Side chains at the interface of a minibinder and an aspartate kinase

The surface covered by the binder was a polar, lysine-rich patch of helix and neighbouring strands on an aspartate kinase from an unclassified Dysgonomonas. The binder was a helical protein of 81 residues. Nothing was tested at the bench, and all structures and effects on binding described here were computed.

Target sequence, possibly a single domain of the enzyme: MVWQERHRQSNADSVATIGIKSNQNNHEYMELEILNKKFAVCKLQGTENINLKDEYFFIGKTNEEISLVCEESSIPSDRIECEKGWKAFKIKGTLDFSLVGILAKIATLLAENNISIFAISTYNTDYILVKKENFQNAITALKKNYKIINYDEGFDNKTCK

Starting binder: QEYLLTAALFRGMEDPDEVLEDFLESLREARDEAEVERLANAYGQGAINPDGTPAFTPEERAELLREFLAGAKEEFRRMRQ

Here is the predicted structure of the unmutated complex.
Amino acid sequence: MVWQERHRQSNADSVATIGIKSNQNNHEYMELEILNKKFAVCKLQGTENINLKDEYFFIGKTNEEISLVCEESSIPSDRIECEKGWKAFKIKGTLDFSLVGILAKIATLLAENNISIFAISTYNTDYILVKKENFQNAITALKKNYKIINYDEGFDNKTCK
Amino acid sequence: QEYLLTAALFRGMEDPDEVLEDFLESLREARDEAEVERLANAYGQGAINPDGTPAFTPEERAELLREFLAGAKEEFRRMRQ
Repeated sequence: MVWQERHRQSNADSVATIGIKSNQNNHEYMELEILNKKFAVCKLQGTENINLKDEYFFIGKTNEEISLVCEESSIPSDRIECEKGWKAFKIKGTLDFSLVGILAKIATLLAENNISIFAISTYNTDYILVKKENFQNAITALKKNYKIINYDEGFDNKTCK
Repeated sequence: QEYLLTAALFRGMEDPDEVLEDFLESLREARDEAEVERLANAYGQGAINPDGTPAFTPEERAELLREFLAGAKEEFRRMRQ
């Protein structure tokens, strides 16, 4: 994509080309990594039964709730509520805190395709969860602007969770 | 007549059979037919093309969704036998 744009730009609007280069936004170079896990979003009364050994879990605690995003195989038996059927991807790498609009652009693209998201920001990056019924459409829509990475696709098909 | 639950609504996706399998997992946990309808309608958009446009005309999608919903109800009833 970037290679093709630069070759065309040499033969087209130089002002627009300069503006595109100076405003070259991060999502044109970003890779999105699929997490090959099924997630649940749970409301908890306590944290005692959270499986801290899972590769991925996300805990949000406020004075009003304890929220857990975990693998479906690790849903605590003492959860209050649970919404299963989430699949996820992340923005690959470590994001600079000064970057703007990355999550907003992904969310807007998915919203234009009628896909709701559940977003989690960590110190390094953003994770985007979508309901499984929307996941392949989400990936299809995102492929227009992002490179999609799936490390398990070519080797671990037999050992998928 | 009985309807078979198939992946026809997902034709054009990268892995239609995986989508159907994931739906079946949800269907096994559904508590009643109202929940089955809600679960099936969540897939009502069907496949999109790589350019973001719908894979089916509105008429095709409506027919495929009707068949999918009917097949989901039959499979749900079968699971509860």

At the outset, the binder's first helix presented D22, E25 and E29 to the target lysines K38, K84 and K87. In its second helix, A42 and Y43 rested against target E133. The loop before the first helix reached target Q136, and the loop after the second reached target N113 and N137. Each variant was made from the best design so far, called the parent sequence, and compared with it.

E29P left the binder a much weaker one in the prediction. Binder E29, in the first helix, had formed a salt bridge with target K84, and the variant could not be placed reliably on the target. Proline has neither a charge nor a backbone amide hydrogen, so it probably both removed the ion pair and disturbed the helix.

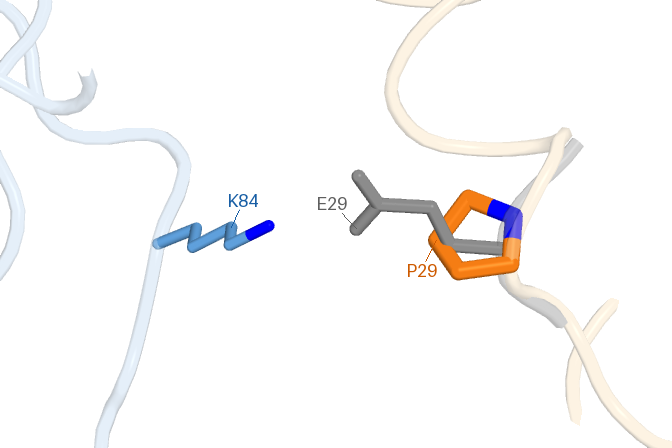
E29P near target K84, with the variant laid onto the earlier pose, the old side chain in gray, the new one in orange and the target in blue. Only one of the repeated predictions is pictured each time, with dashes for its possible hydrogen bonds; the description keeps to bonds found in a majority of the models.

With E14Y and S26D applied, binding was presumably enhanced. In the first loop, E14 had made a salt bridge with target K143 and a backbone hydrogen bond to Q136. The tyrosine instead lay against target Q136 and I139 and hydrogen bonded to E153. In the first helix, D26 turned the serine's hydrogen bond with target K132 into a salt bridge, while binder V19 lost contact with Q136. Either the added packing or the new charge pair could have accounted for the gain. This variant became the parent sequence.

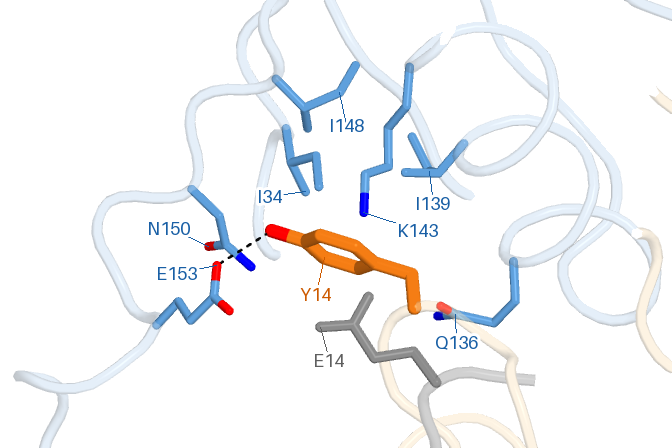
E14Y among target residues including Q136, I139, K143 and E153.

N49K left the predicted affinity essentially as it was. Both the asparagine and the lysine at this loop position only grazed target T140, so there was apparently little to gain or lose. The mutation was not kept.

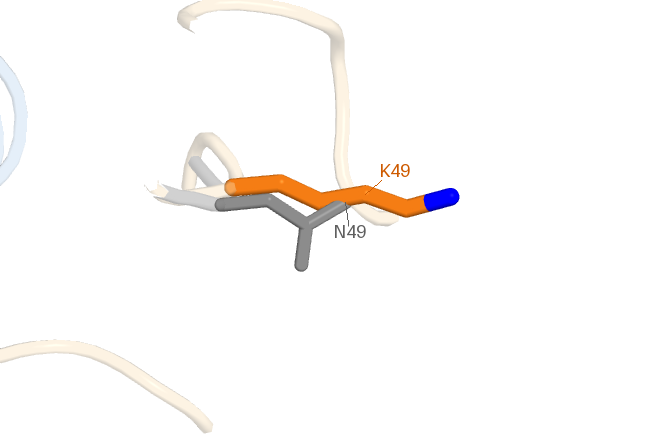
N49K, with no target residue near enough to be drawn.

D22S with G46S made for a far weaker binder in the model. Binder D22 had paired with target K38 and K87 and leaned on K132, while the backbone of loop residue G46 had hydrogen bonded to target N137. No dependable binding arrangement emerged for the variant. Serine lacks the charge and some of the reach of aspartate, and it fits some loop conformations less easily than glycine, so either mutation could have been responsible.

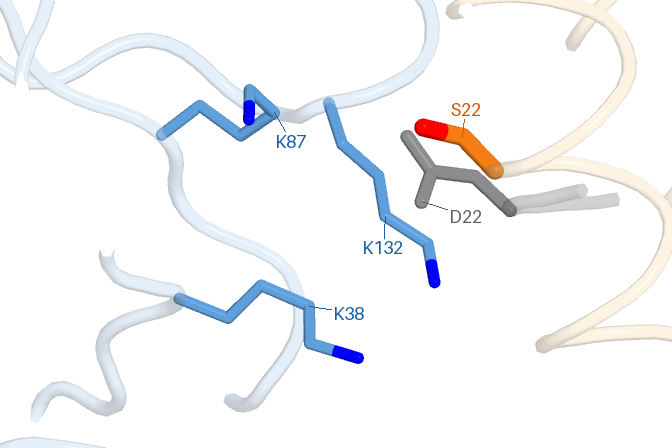
D22S beside target K38, K87 and K132.

With Y14F and E18I applied, binding was expected to fall sharply. Phenylalanine lacked the hydroxyl through which Y14 had reached target E153, and isoleucine could not replace the salt bridges from E18, in the first helix, to target K87 and K158. The variant's position on the target was uncertain, so the cost of the two polar losses could not be apportioned.

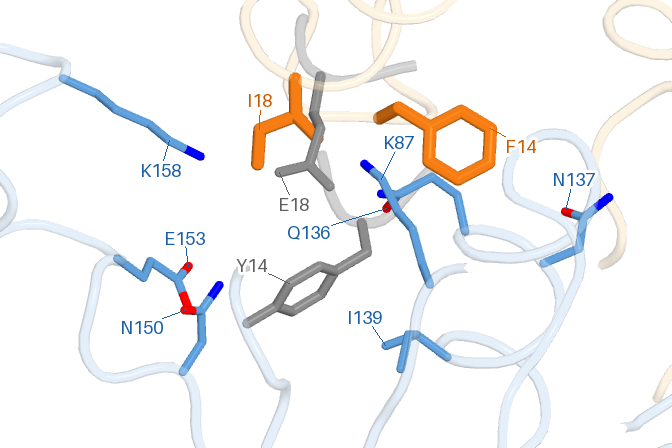
Y14F and E18I, with the variant laid onto the earlier pose, near target K87, Q136, I139, E153 and K158.

M13Y improved the predicted affinity. Methionine at this loop position had rested on target Q136, and tyrosine did the same. Around it, the backbone of binder Y14 gained a hydrogen bond to Q136, and binder V19 returned to that residue. A flat, relatively rigid ring may have seated the loop better than the flexible methionine had. M13Y joined the parent sequence.

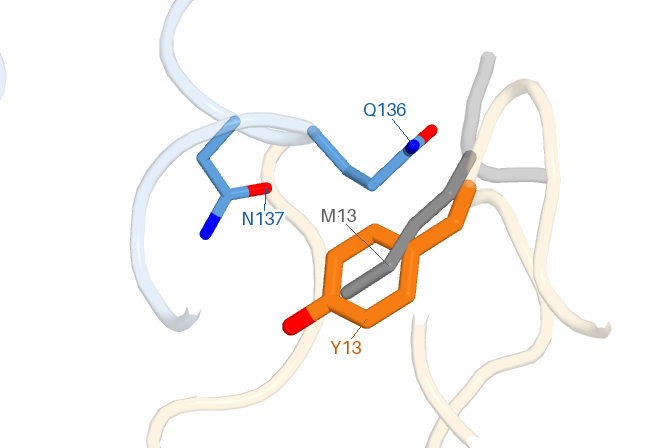
M13Y next to target Q136 and N137.

E18T left a weaker binder by prediction. The glutamate had formed a salt bridge with target K87, which the short, neutral threonine scarcely reached. Threonine is also less comfortable in a helix, and both effects may have contributed. The parent sequence kept E18.

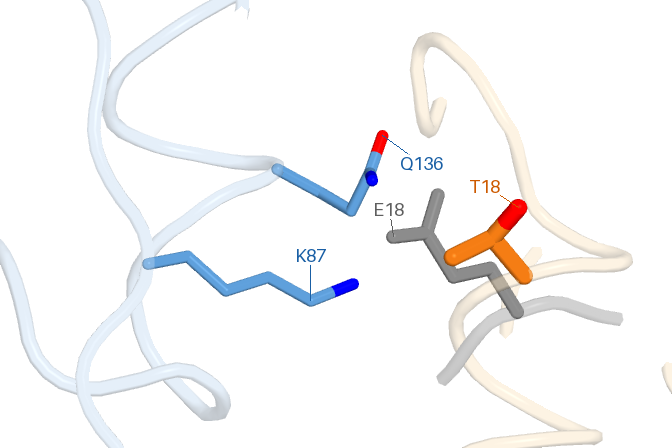
E18T with target K87 and Q136.

With I48Y applied, modelled binding was greatly reduced. Binder I48, in the loop after the second helix, had nestled against target N113, N137 and T140, with its backbone hydrogen bonded to N137. Tyrosine retained only the contact with T140. Binder Y14 picked up packing against target I34 and I148, but binder D26 came close to the like-charged target E133. The ring was probably too large to sit where isoleucine had, which would explain the lost backbone bond.

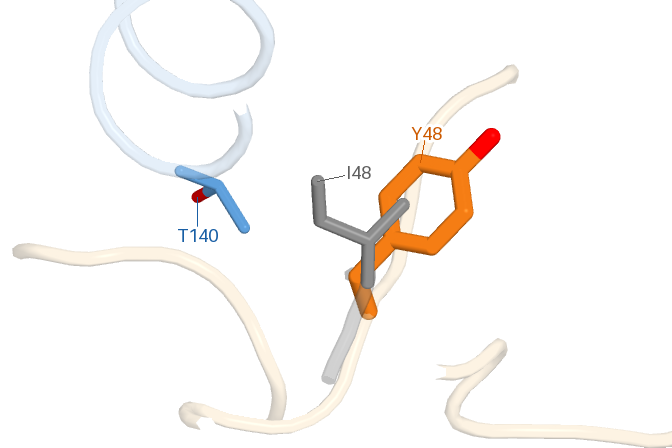
I48Y at target T140, with the old binder laid onto the new pose.

Y14E together with I48V left the predicted affinity about level. Glutamate at position 14 kept the backbone bond to target Q136 and restored the salt bridge with K143. Valine at 48 gave up packing on target N113 and T140, but still touched N137 and preserved the backbone bond to it. A smaller branched side chain thus appeared tolerable there, although a gain at one position could have masked a loss at the other. Neither mutation was carried forward.

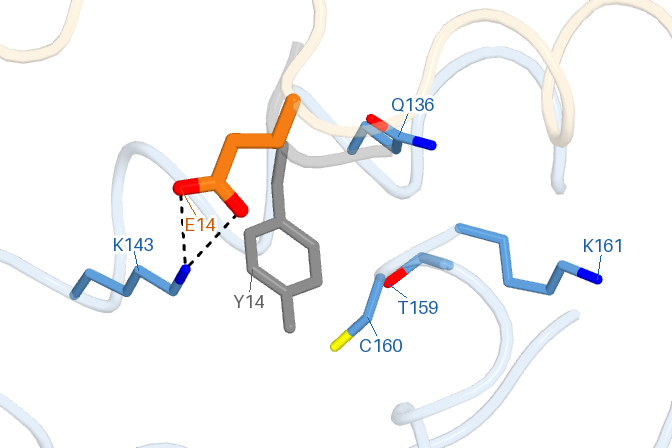
Y14E near target Q136, K143 and K161.

D22W and G52L gave a binder predicted to be much weaker. Tryptophan traded the salt bridges with target K38 and K87 for packing on K87, K132 and F135. Loop residue 52 had brushed target N113 as glycine and only brushed Q136 and T140 as leucine. The binder shifted, so that its D15 and V19 left target Q136 and its E18 left K87. Binder D51 gained a salt bridge with target K144, while D26 approached E133. Either larger side chain might have forced the move.

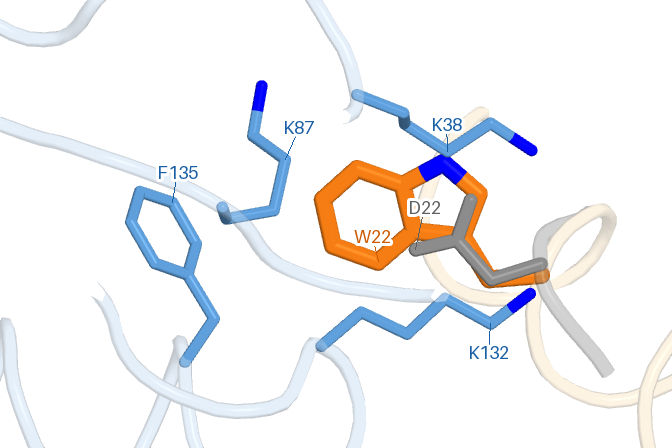
D22W among target K38, K87, K132 and F135.

With G46P and I48Y applied, binding was presumably much reduced. Proline preserved the backbone hydrogen bond from position 46 to target N137, but tyrosine at 48 lost its own and made only glancing contact with target N113 and T140. Binder Y13 gained packing on N137, and D26 again neared target E133. Since I48Y alone had already been very costly, this result said little about the proline.

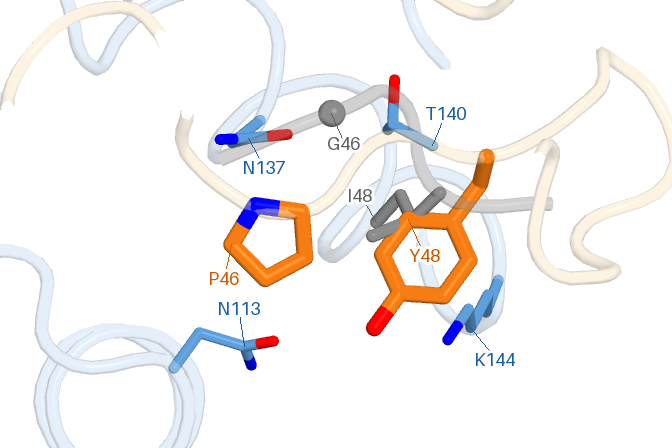
G46P and I48Y near target N113, N137, T140 and K144, with the old binder laid onto the new pose.

P50S with G52Y weakened the computed affinity. Both loop residues had been marginal, P50 near target T140 and K144, and G52 near target N113. Serine now lay against target Q136, while tyrosine found no lasting partner. The binder moved, bringing its L39 onto target E133, its D26 near the same residue, and its N49 into a hydrogen bond with N137. It lost the contacts of D15 and V19 with Q136 and of G46 with N137. Proline and glycine may have mattered more for shaping the loop than for touching the target.

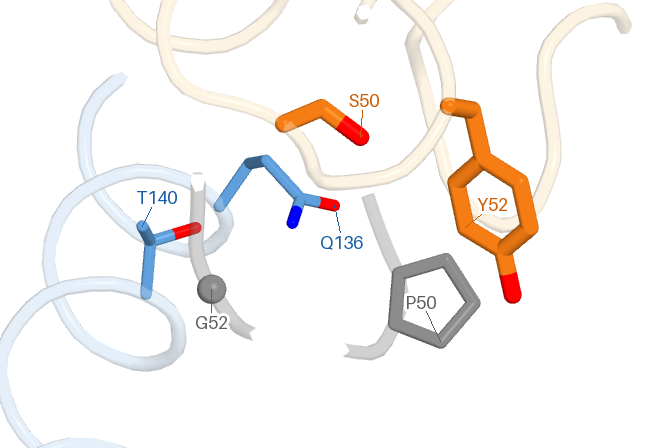
P50S and G52Y with target Q136 and T140, the old binder laid onto the new pose.

Y43H left the binder weaker in the model. Histidine in the second helix still rested on target E133, as tyrosine had. However, binder D22 lost its packing on target K132 and binder E29 its salt bridge with K84, while Y14 gained contact with target I34. The larger ring may have helped to hold the first helix in place, but the local contacts did not explain the loss.

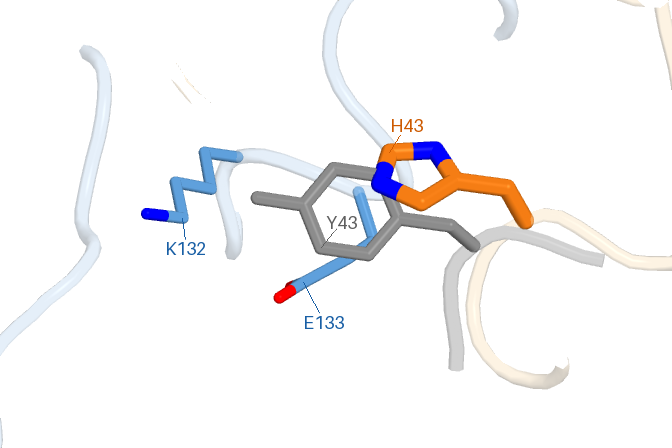
Y43H beside target K132 and E133.

With D22Y and P58D applied, binding was predicted to be enhanced. Tyrosine gave up the salt bridges with target K38 and K87 but stayed against K132, where an aromatic ring can cover the hydrocarbon part of a lysine. Position 58, in the third helix, had no persistent target contact before or after. Binder Y14 gained packing on target Q136 and binder I48 on A141, although E18 lost its bridge to K87 and D26 came near E133. Those ion pairs were evidently dispensable in this setting. The gain could have come from the ring or from an indirect effect of replacing the proline, and both mutations entered the parent sequence.

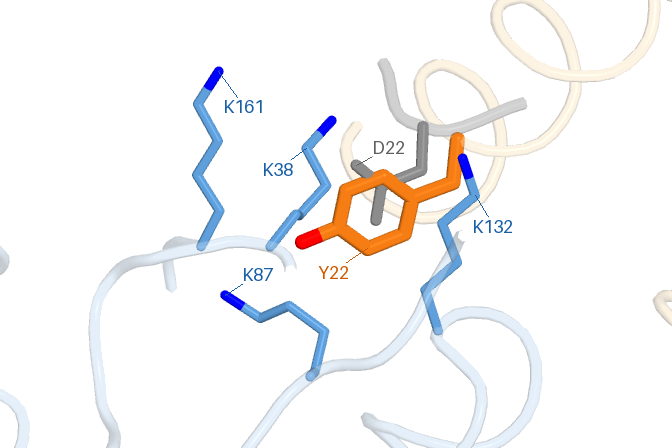
D22Y with target K38, K87, K132 and K161.

D26Y with I48L severely weakened the predicted affinity, and no trustworthy placement was found. Tyrosine removed the charge that had paired with target K132, even though it also removed the possible repulsion from E133. Leucine branches farther from the backbone than isoleucine and may have fitted poorly against target N137, T140 and A141. The two effects could not be separated.

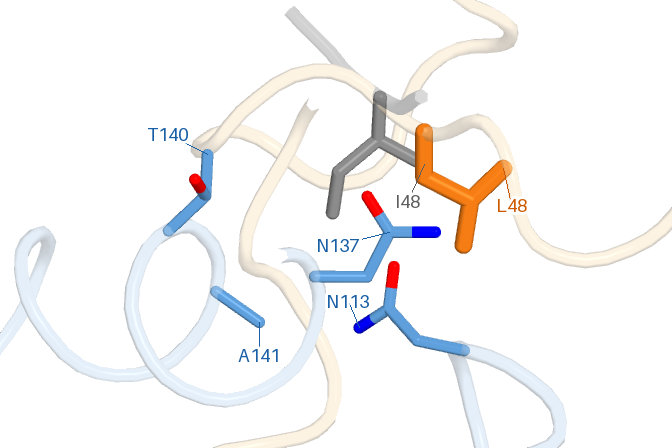
I48L near target N113, N137, T140 and A141, with the variant laid onto the earlier pose.

Y14F and A47E left a far weaker binder by computation. Phenylalanine kept the tyrosine's backbone bond to target Q136 and its packing on Q136 and I139. Loop residue 47 only skimmed target N137, whether as alanine or as glutamate. The contacts therefore offered no explanation. Both variants containing Y14F had fared badly, but each carried a second mutation, so a need for the hydroxyl remained unproven.

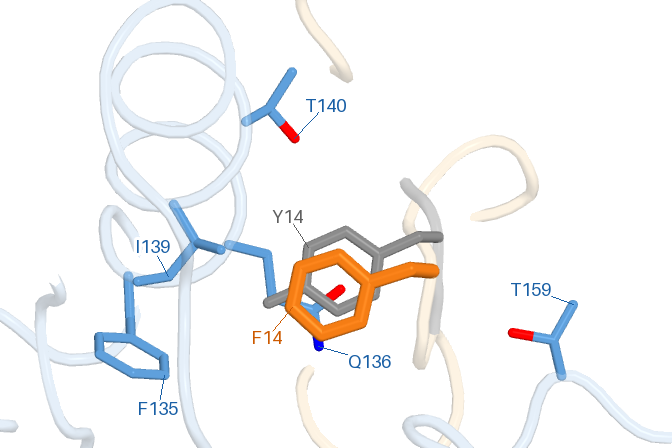
Y14F with target F135, Q136, I139 and T140.

The best design overall carried M13Y, E14Y, D22Y, S26D and P58D. It was predicted to bind far better than the starting sequence, with a confidently modelled interface.

Final binder: QEYLLTAALFRGYYDPDEVLEYFLEDLREARDEAEVERLANAYGQGAINPDGTPAFTDEERAELLREFLAGAKEEFRRMRQ

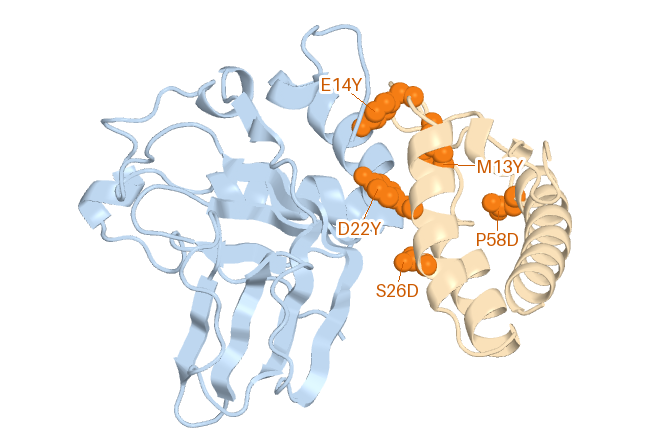
The final complex, with the target in pale blue, the binder in pale orange and the side chains that differ from the start as orange spheres.

The predictions favored a binder that held target Q136 and N137 from two loops. At Q136, this meant packing from binder Y13, Y14 and V19, backbone hydrogen bonds from positions 14 and 15, and a hydrogen bond from E18. Tyrosine was preferred to methionine at 13, whereas glutamate remained a possible alternative at 14. At N137, it meant backbone bonds from G46 and I48, with a compact, beta-branched side chain at 48 covering the nearby target T140 and A141.

Along the first helix, the predictions favored acids facing the target's lysines, with binder E21 at K161, E25 at K38 and K132, D26 at K132 and E29 at K84. Position 22 could instead lay a tyrosine on K132, and target E133 was better served by tyrosine than by histidine at binder position 43. The changes to avoid were proline at 29, threonine at 18 and tyrosine at 48. Replacing the loop glycines at 46 and 52 also appeared risky, although those mutations were only seen alongside others.